Sequence changes in a nanobody against a biotin/lipoyl-containing protein

The starting design is a nanobody that lays its CDR3 along a strand of its target, a biotin/lipoyl-containing protein from Pseudoramibacter alactolyticus (possibly a single domain), while framework and CDR2 residues meet a nearby helix. All structures and effects of substitutions here come from computation, not experiment.

Target: MRMGAFRDIPSVILQRHRRCGIAKQFGKEQSMKQINMPKYGATMEEGEVTKWLVKVGDKVEKGDPIAEIESEKLSNTLEALESGTVKELLVEEGGEAKVGDPIMILE

Starting nanobody: QVQLQESGGGLVQAGGSLRLSCAASGSTSIIGSMGWYRQAPGKQRELVAVIEGDKTYYADSVKGRFTISRDNAKNTVYLQMDSLRPEDTAVYYCNADLDPYLGFSYWGQGTQVTVSS

Modelled complex:
């Protein structure tokens, strides 16, 4: 049985759900913004967070560099898509995440 | 910049039905998929259903009882929950994933569903 598991959006979402370390905070948070391991190349299945450029509590603005990401064929600086305050880093430096897995929570 | 607002939760007796809604607003054209997760007290958040385009996926525990659907004109996703059981009791969260190249997701604040015996 061979599936395009990495290309099957429902399967990627299911895998992320199983690995999700989203903070279980109640009440005050109206919405959370979640940064996931981005897909930098068509064949990329996972990446490594080689360095965090921000820490919990930092305020970031759209465009700010937040992490250095490395995959087998690529390295990129990940930039914040939206402003927010870093609430949680879900992957340690040197840690890996599959494409689509959560790596940071903004509030 | 996407905001998600859930509604439709409440108290219902076992065997009953509820319909949850999740309205997306803001830059909704960049949303790739939307779905529902739930979290019961003391448990991890789990996937319930996802819709992307015409494709749907359901967790085994809800298949045949729950139906996800989308109204593209209203940027709203629905979860029709039929034949509810006490074990369906949880806070239900709407989630919106952007295109994978963007690496970004939004979560709503949740709506409580309580199913009594």
């Amino acid at each position: 049985m061979r599936m395009g598991a990495f290309r099957d959006i429902p399967s990627v979402i299911l895998q992320r759900h199983r690995r999700c370390g989203i903070a279980k905070q109640f009440g005050k948070e109206q919405s959370m913004k979640q940064i996931n391991m981005p897909k930098y190349g068509a064949t990329m299945e996972e990446g490594e967070v080689t360095k965090w450029l921000v820490k919990v509590g930092d305020k970031v603005e759209k465009g700010d560099p937040i992490a250095e990401i490395e995959s087998e064929k690529l390295s990129n600086t990940l930039e914040a898509l939206e402003s927010g305050t870093v609430k949680e880093l879900l992957v340690e430096e040197g840690g890996e995440a599959k494409v689509g897995d959560p790596i940071m929570i903004l509030e | 910049q996407v905001q998600l607002q859930e509604s439709g939760g409440g108290l219902v007796q076992a065997g009953g039905s509820l319909r949850l809604s999740c309205a997306a607003s803001g830059s909704t054209s960049i949303i790739g998929s939307m779905g529902w997760y739930r979290q019961a007290p003391g448990k991890q958040r789990e996937l319930v259903a996802v819709i992307e385009g015409d494709k749907t996926y359901y967790a085994d525990s809800v298949k045949g009882r729950f139906t996800i659907s989308r109204d593209n004109a209203k940027n709203t996703v629905y979860l029709q929950m039929d034949s509810l059981r006490p074990e369906d009791t949880a806070v239900y969260y709407c989630n919106a994933d952007l295109d994978p190249y963007l690496g970004f997701s939004y979560w709503g604040q949740g709506t409580q569903v309580t199913v009594s015996s």

Numbering runs sequentially along each chain. Binder Gly103, Ser105 and Trp107 make backbone hydrogen bonds with target Asn36, Gln34 and Met32. Binder Phe104 and Tyr106 lie over target Lys33 and Glu82, and binder Asp97 forms a salt bridge with target Arg16. Each mutant is compared with the parent sequence, meaning the best design so far.

1. What happens to predicted affinity when Y101R is introduced into the binder? It rises. In CDR3, Tyr101 rests against target Lys39, whereas Arg101 only grazes Pro38 and Lys39. The contacts do not explain the gain, though the ring appears dispensable. Y101R enters the parent sequence.

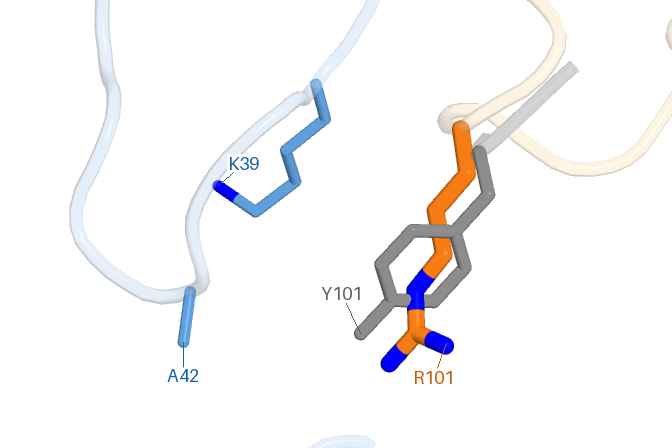
Y101R beside target Lys39 and Ala42, with the old side chain gray, the new one orange and target residues blue. Here and below, any dashes link polar atoms that lie close in one sampled model; the text counts only contacts that most of the models share.

2. Does the L102W and Y106R mutant at least match the parent sequence? No, it is predicted to fall far short, and cannot be placed reliably on the target. In the parent's CDR3, Leu102 touches target Leu81, while Tyr106 covers target Lys33 and hydrogen-bonds to Glu82. Tryptophan may be too bulky, or arginine may be repelled by Lys33, but the two effects cannot be separated.

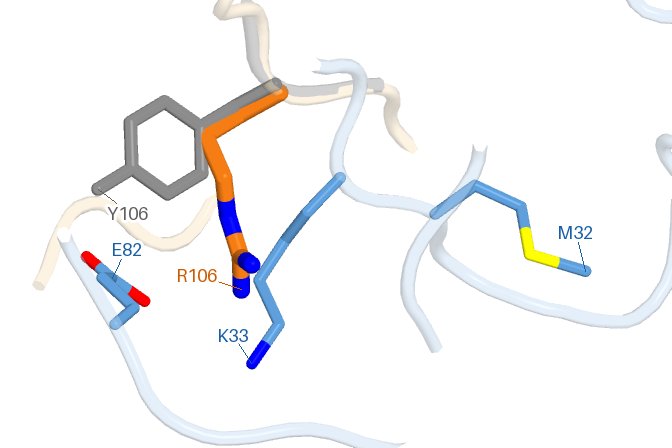
Y106R laid onto the parent's pose, near target Met32, Lys33 and Glu82.

3. Should we expect G103W to boost binding? No, expect a steep decline. Trp103 keeps glycine's backbone hydrogen bond to target Asn36 and adds contacts with target Asn36, Pro38, Lys39, Val99 and Gly100. However, binder Pro100 loses its backbone bond to target Lys39. The large ring probably pushes CDR3 out of place, a cost that the added contacts do not repay.

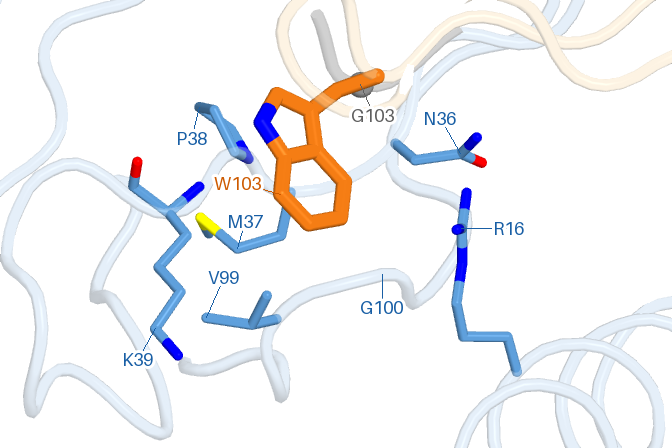
G103W among target Asn36, Pro38, Lys39, Val99 and Gly100.

4. Would G32A with Y57L change how the binder holds the target? Yes, it is predicted to bind more strongly. In CDR1, Gly32 has no steady contact, and Ala32 just brushes target Ile13. In CDR2, Leu57 keeps tyrosine's contact with target Leu14 and adds Arg18. The pose shifts: binder Ser33 meets target Ile13, binder Val50 moves from Ile13 to Leu14, and binder Asp97 hydrogen-bonds to target His17. The pair seems to seat the helix better, and both substitutions are kept.

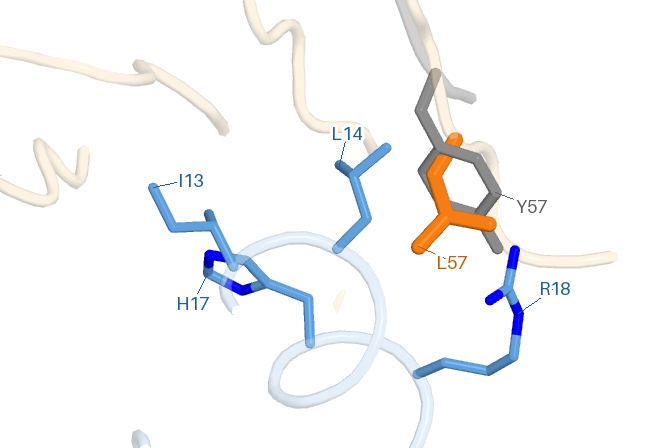
Y57L beside target Ile13, Leu14, His17 and Arg18.

5. Is the D97E and S105T mutant a downgrade from the parent sequence? No, it is a predicted upgrade. In CDR3, Glu97 retains the contact with target Ile13 and the salt bridge to Arg16, though it loses the hydrogen bond to His17. Thr105 preserves serine's hydrogen bonds to target Gln34 and Asn36 and also nestles against Gln34. Glutamate's reach or threonine's preference for strands could be responsible. Both are carried forward.

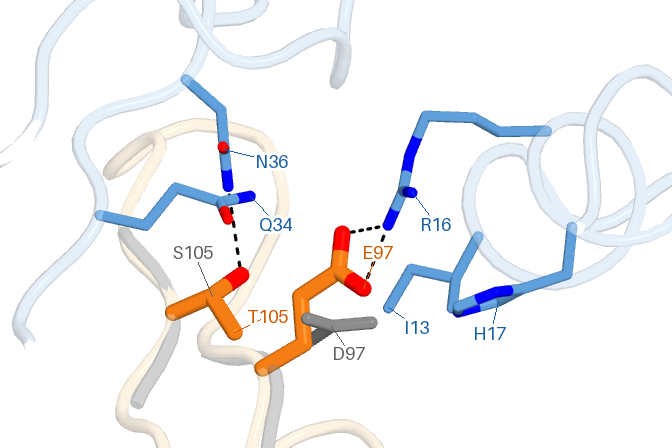
D97E and S105T with target Ile13, Arg16, His17, Gln34 and Asn36.

6. How does modelled affinity respond to L57Y with F104I? It falls sharply. Leu57 now lies against target His17 and Arg18, but the restored tyrosine meets Met3 instead. Ile104 keeps target Ile35 and Leu81 while losing phenylalanine's contacts with Lys33 and Glu82. Binder Ser33 and Tyr37 also lose contacts. Isoleucine probably underfills the site, although either substitution could be at fault.

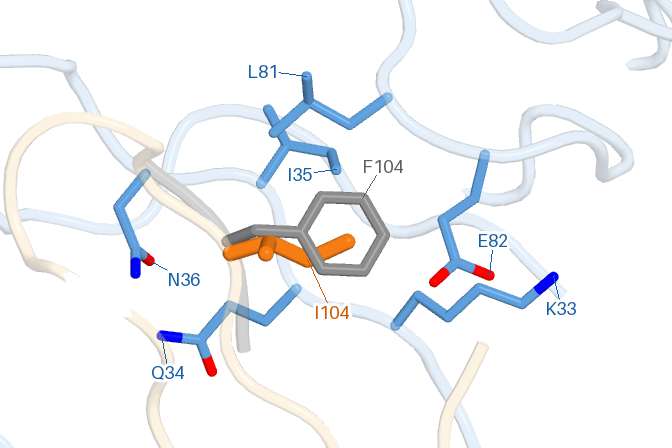
F104I among target Lys33, Ile35, Leu81 and Glu82.

7. We need a binder at least as good as the parent sequence: does E97Q with Y106N clear that bar? No, it is predicted to miss by a wide margin, with no dependable placement. Glutamine lacks the charge for a salt bridge with target Arg16, and asparagine lacks the ring that covers target Lys33 and Glu82. Either loss may be enough.

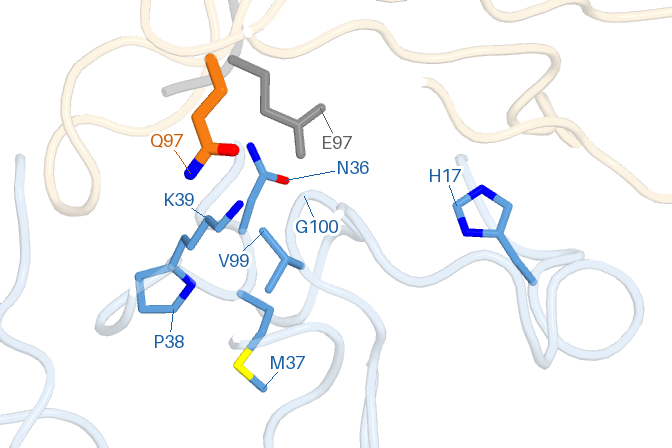
E97Q shown with target His17, Asn36, Met37, Pro38 and Lys39.

8. Is G53A with Y106N likely to improve binding? No, expect a large drop, and the binder's position is again uncertain. Gly53 in CDR2 has no steady target contact, whereas Tyr106 holds target Lys33 and Glu82. Y106N, shared with the previous mutant, is the likelier cause, though alanine could also strain the CDR2 turn.

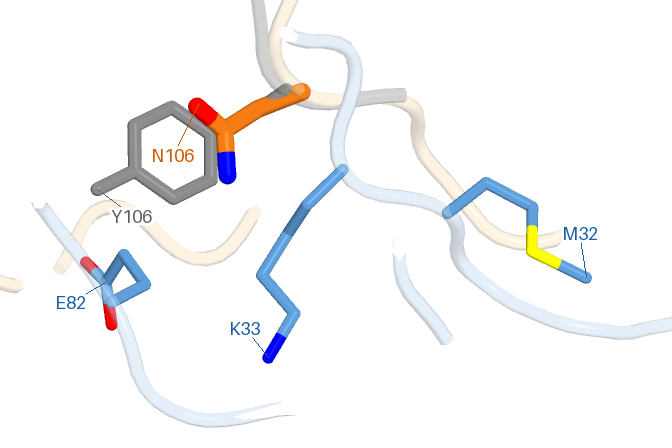
Y106N laid onto the parent's pose, near target Met32, Lys33 and Glu82.

9. Would the E52P and Y106E mutant bind any differently from the parent sequence? Yes, it is predicted to bind far more weakly, and no credible complex emerges. Glu52 in CDR2 hydrogen-bonds to target Ser11 and touches Ile13 and Leu14. Proline cannot supply that side-chain bond and restricts the backbone, while Glu106 would bring a negative charge near target Glu82. Both may contribute.

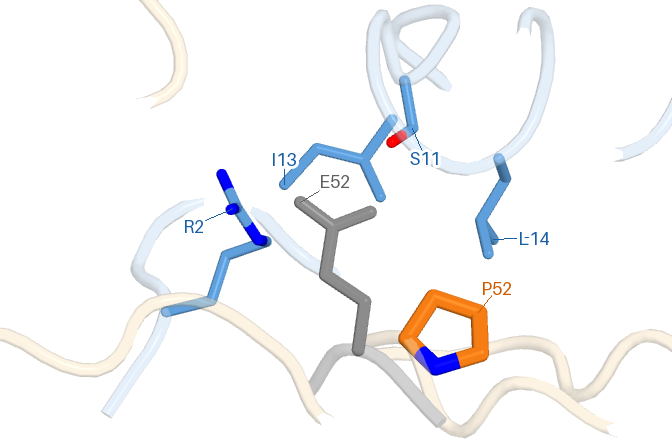
E52P laid onto the parent's pose, near target Ser11, Ile13 and Leu14.

10. Should S33H with E97G be considered a step down? Yes, it is a predicted downgrade. Ser33 in CDR1 and Glu97 both touch target Ile13, and Glu97 pairs with Arg16, but neither replacement keeps a steady contact. The pose shifts, and binder Tyr37 lets go of target His17 and Ile22. Together, the substitutions appear to loosen the hold on the helix.

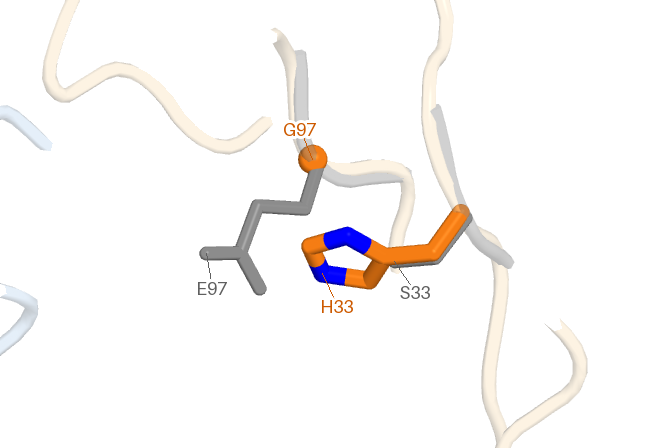
S33H and E97G, with the parent laid onto the new pose and no target residue close enough to be drawn.

11. What does Y106F do to computed affinity? It lowers it. Phe106 still covers target Lys33 and Glu82, but has no hydroxyl to hydrogen-bond with Glu82. Since this is the only substitution, it suggests that the hydroxyl matters in its own right. The ring may explain why this mutant fares better than those with Arg, Asn or Glu here, although each of those carries a second change.

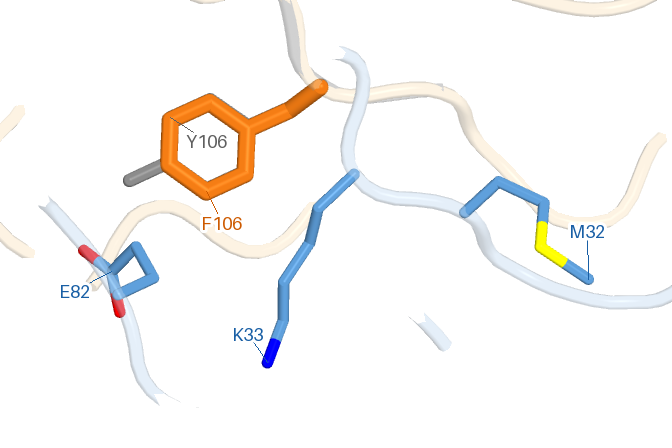
Y106F beside target Met32, Lys33 and Glu82.

12. Does the E52M and L57M mutant measure up to the parent sequence? No, it is predicted to fall short. Met52 trades target Ser11, Ile13 and Leu14 for Ile9, giving up a hydrogen bond, and Met57 trades target His17 and Arg18 for Pro10. CDR2 thus meets the preceding loop instead of the helix, which suggests that hydrophobicity alone is not enough across this pair of positions.

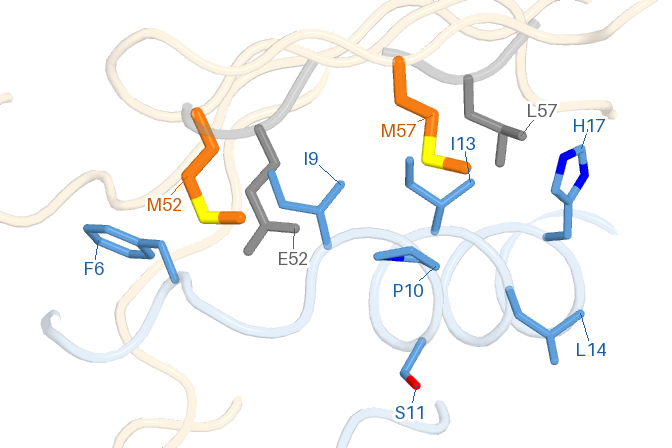
E52M and L57M with target Ile9, Pro10, Ser11, Ile13, Leu14 and His17.

13. Can we expect S33F to strengthen binding? No, expect a decline. Ser33 sits against target Ile13, whereas Phe33 only skims Arg16. The pose shifts, and binder Tyr37 loses its hydrogen bond to target His17 and its contacts with Ile22 and Ala23. As with histidine earlier, a ring seems too large for this spot.

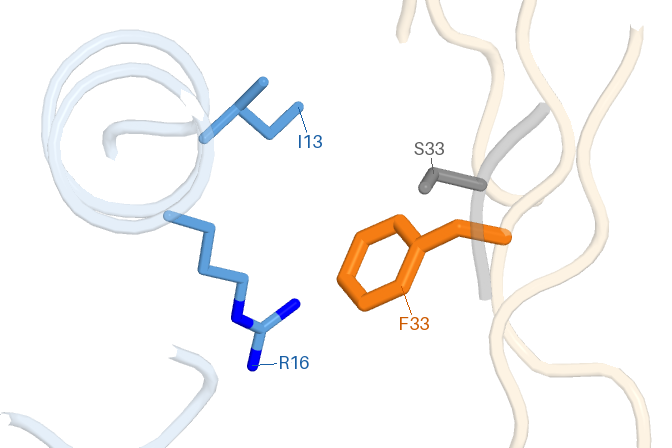
S33F beside target Ile13 and Arg16.

14. Would L102I with G103K alter the binder's grip? Yes, the predicted grip is much weaker, and the binder has no well-defined position. Leu102 only lightly touches target Pro38 and Leu81, while Gly103 makes a backbone bond to target Asn36. Given the result with tryptophan, crowding at position 103 is plausible, and lysine also adds positive charge near target Lys39. A cost from Ile102 cannot be excluded.

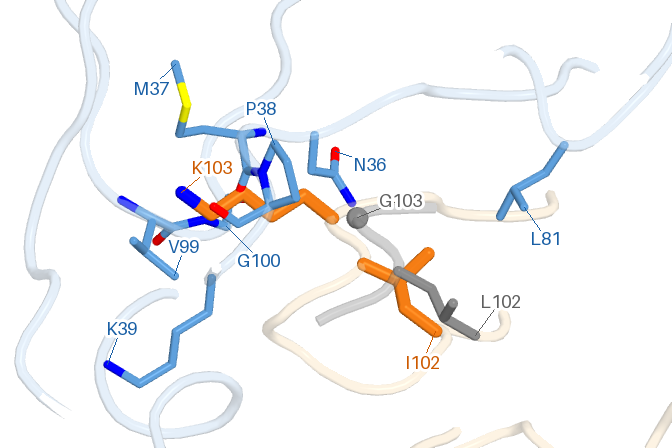
L102I and G103K laid onto the parent's pose, near target Asn36, Pro38, Lys39 and Leu81.

15. Would F104S with T105G count as a downgrade? Yes, a severe one is predicted, with no trustworthy binding arrangement. Serine is too small and polar to replace Phe104 among target Lys33, Ile35, Leu81 and Glu82. Glycine removes the side chain that meets target Gln34 and Asn36, and makes the backbone more flexible. Either could undo the strand pairing.

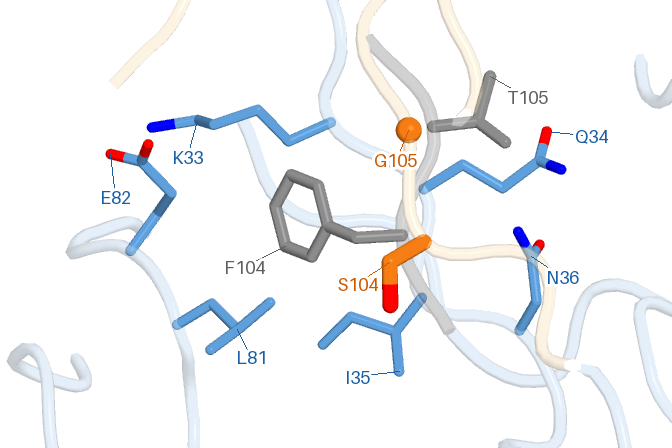
F104S and T105G laid onto the parent's pose, near target Lys33, Gln34, Ile35, Asn36, Leu81 and Glu82.

16. What happens to predicted affinity with F104N? It falls steeply, and the binder cannot be positioned with confidence. Asparagine puts a short, polar amide where the ring meets target Ile35, Leu81, Lys33 and Glu82. This substitution acts alone, supporting the inference from the isoleucine and serine mutants that the site needs a large hydrophobic group.

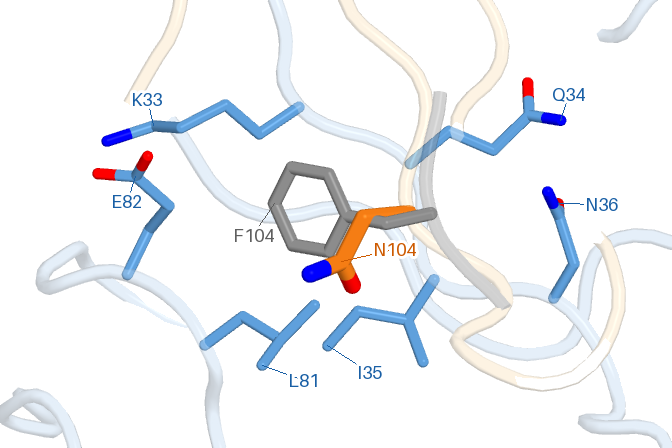
F104N laid onto the parent's pose, near target Lys33, Ile35, Leu81 and Glu82.

The best design overall is mutant 5, which carries G32A, Y57L, D97E, Y101R and S105T. It is predicted to bind far better than the starting design, with a confidently modelled interface.

Final nanobody: QVQLQESGGGLVQAGGSLRLSCAASGSTSIIASMGWYRQAPGKQRELVAVIEGDKTLYADSVKGRFTISRDNAKNTVYLQMDSLRPEDTAVYYCNAELDPRLGFTYWGQGTQVTVSS

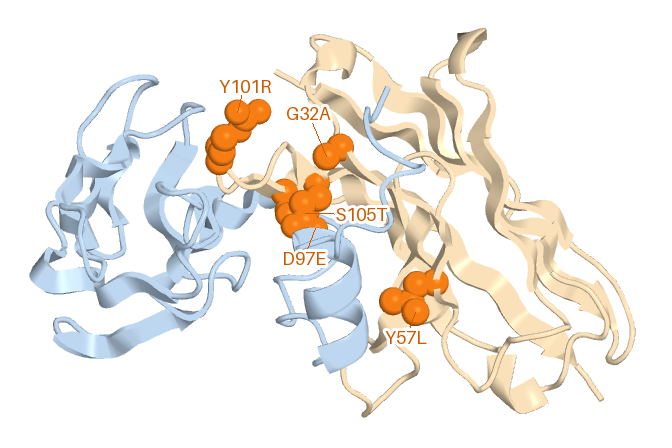
The final complex, with the target pale blue, the binder pale orange and the side chains that differ from the start as orange spheres.

The predictions favor a binder that holds both the target's strand and its helix. Along the strand, they favor glycine at binder position 103, phenylalanine at 104 to reach target Ile35 and Leu81, and tyrosine at 106 to cover target Lys33 and hydrogen-bond to Glu82. Position 101 does better with arginine than tyrosine.

Against the helix, they favor a small residue at binder position 33, glutamate at 52 for target Ser11, leucine at 57 for target His17 and Arg18, and an acid at 97 for target Arg16. The evidence for 52, 57 and 97, as for Ala32 and Thr105, comes from paired substitutions and is less certain. Binder framework residues Tyr37, Arg45, Leu47 and Trp107, none of them varied, complete the interface along target Gly21 to Phe26, with Trp107 also bonding to the strand.

The predictions argue against bulk at binder positions 33 and 103, small polar residues at 104, and losing the hydroxyl at 106. They also discourage trading backbone hydrogen bonds or helix contacts for new contacts elsewhere.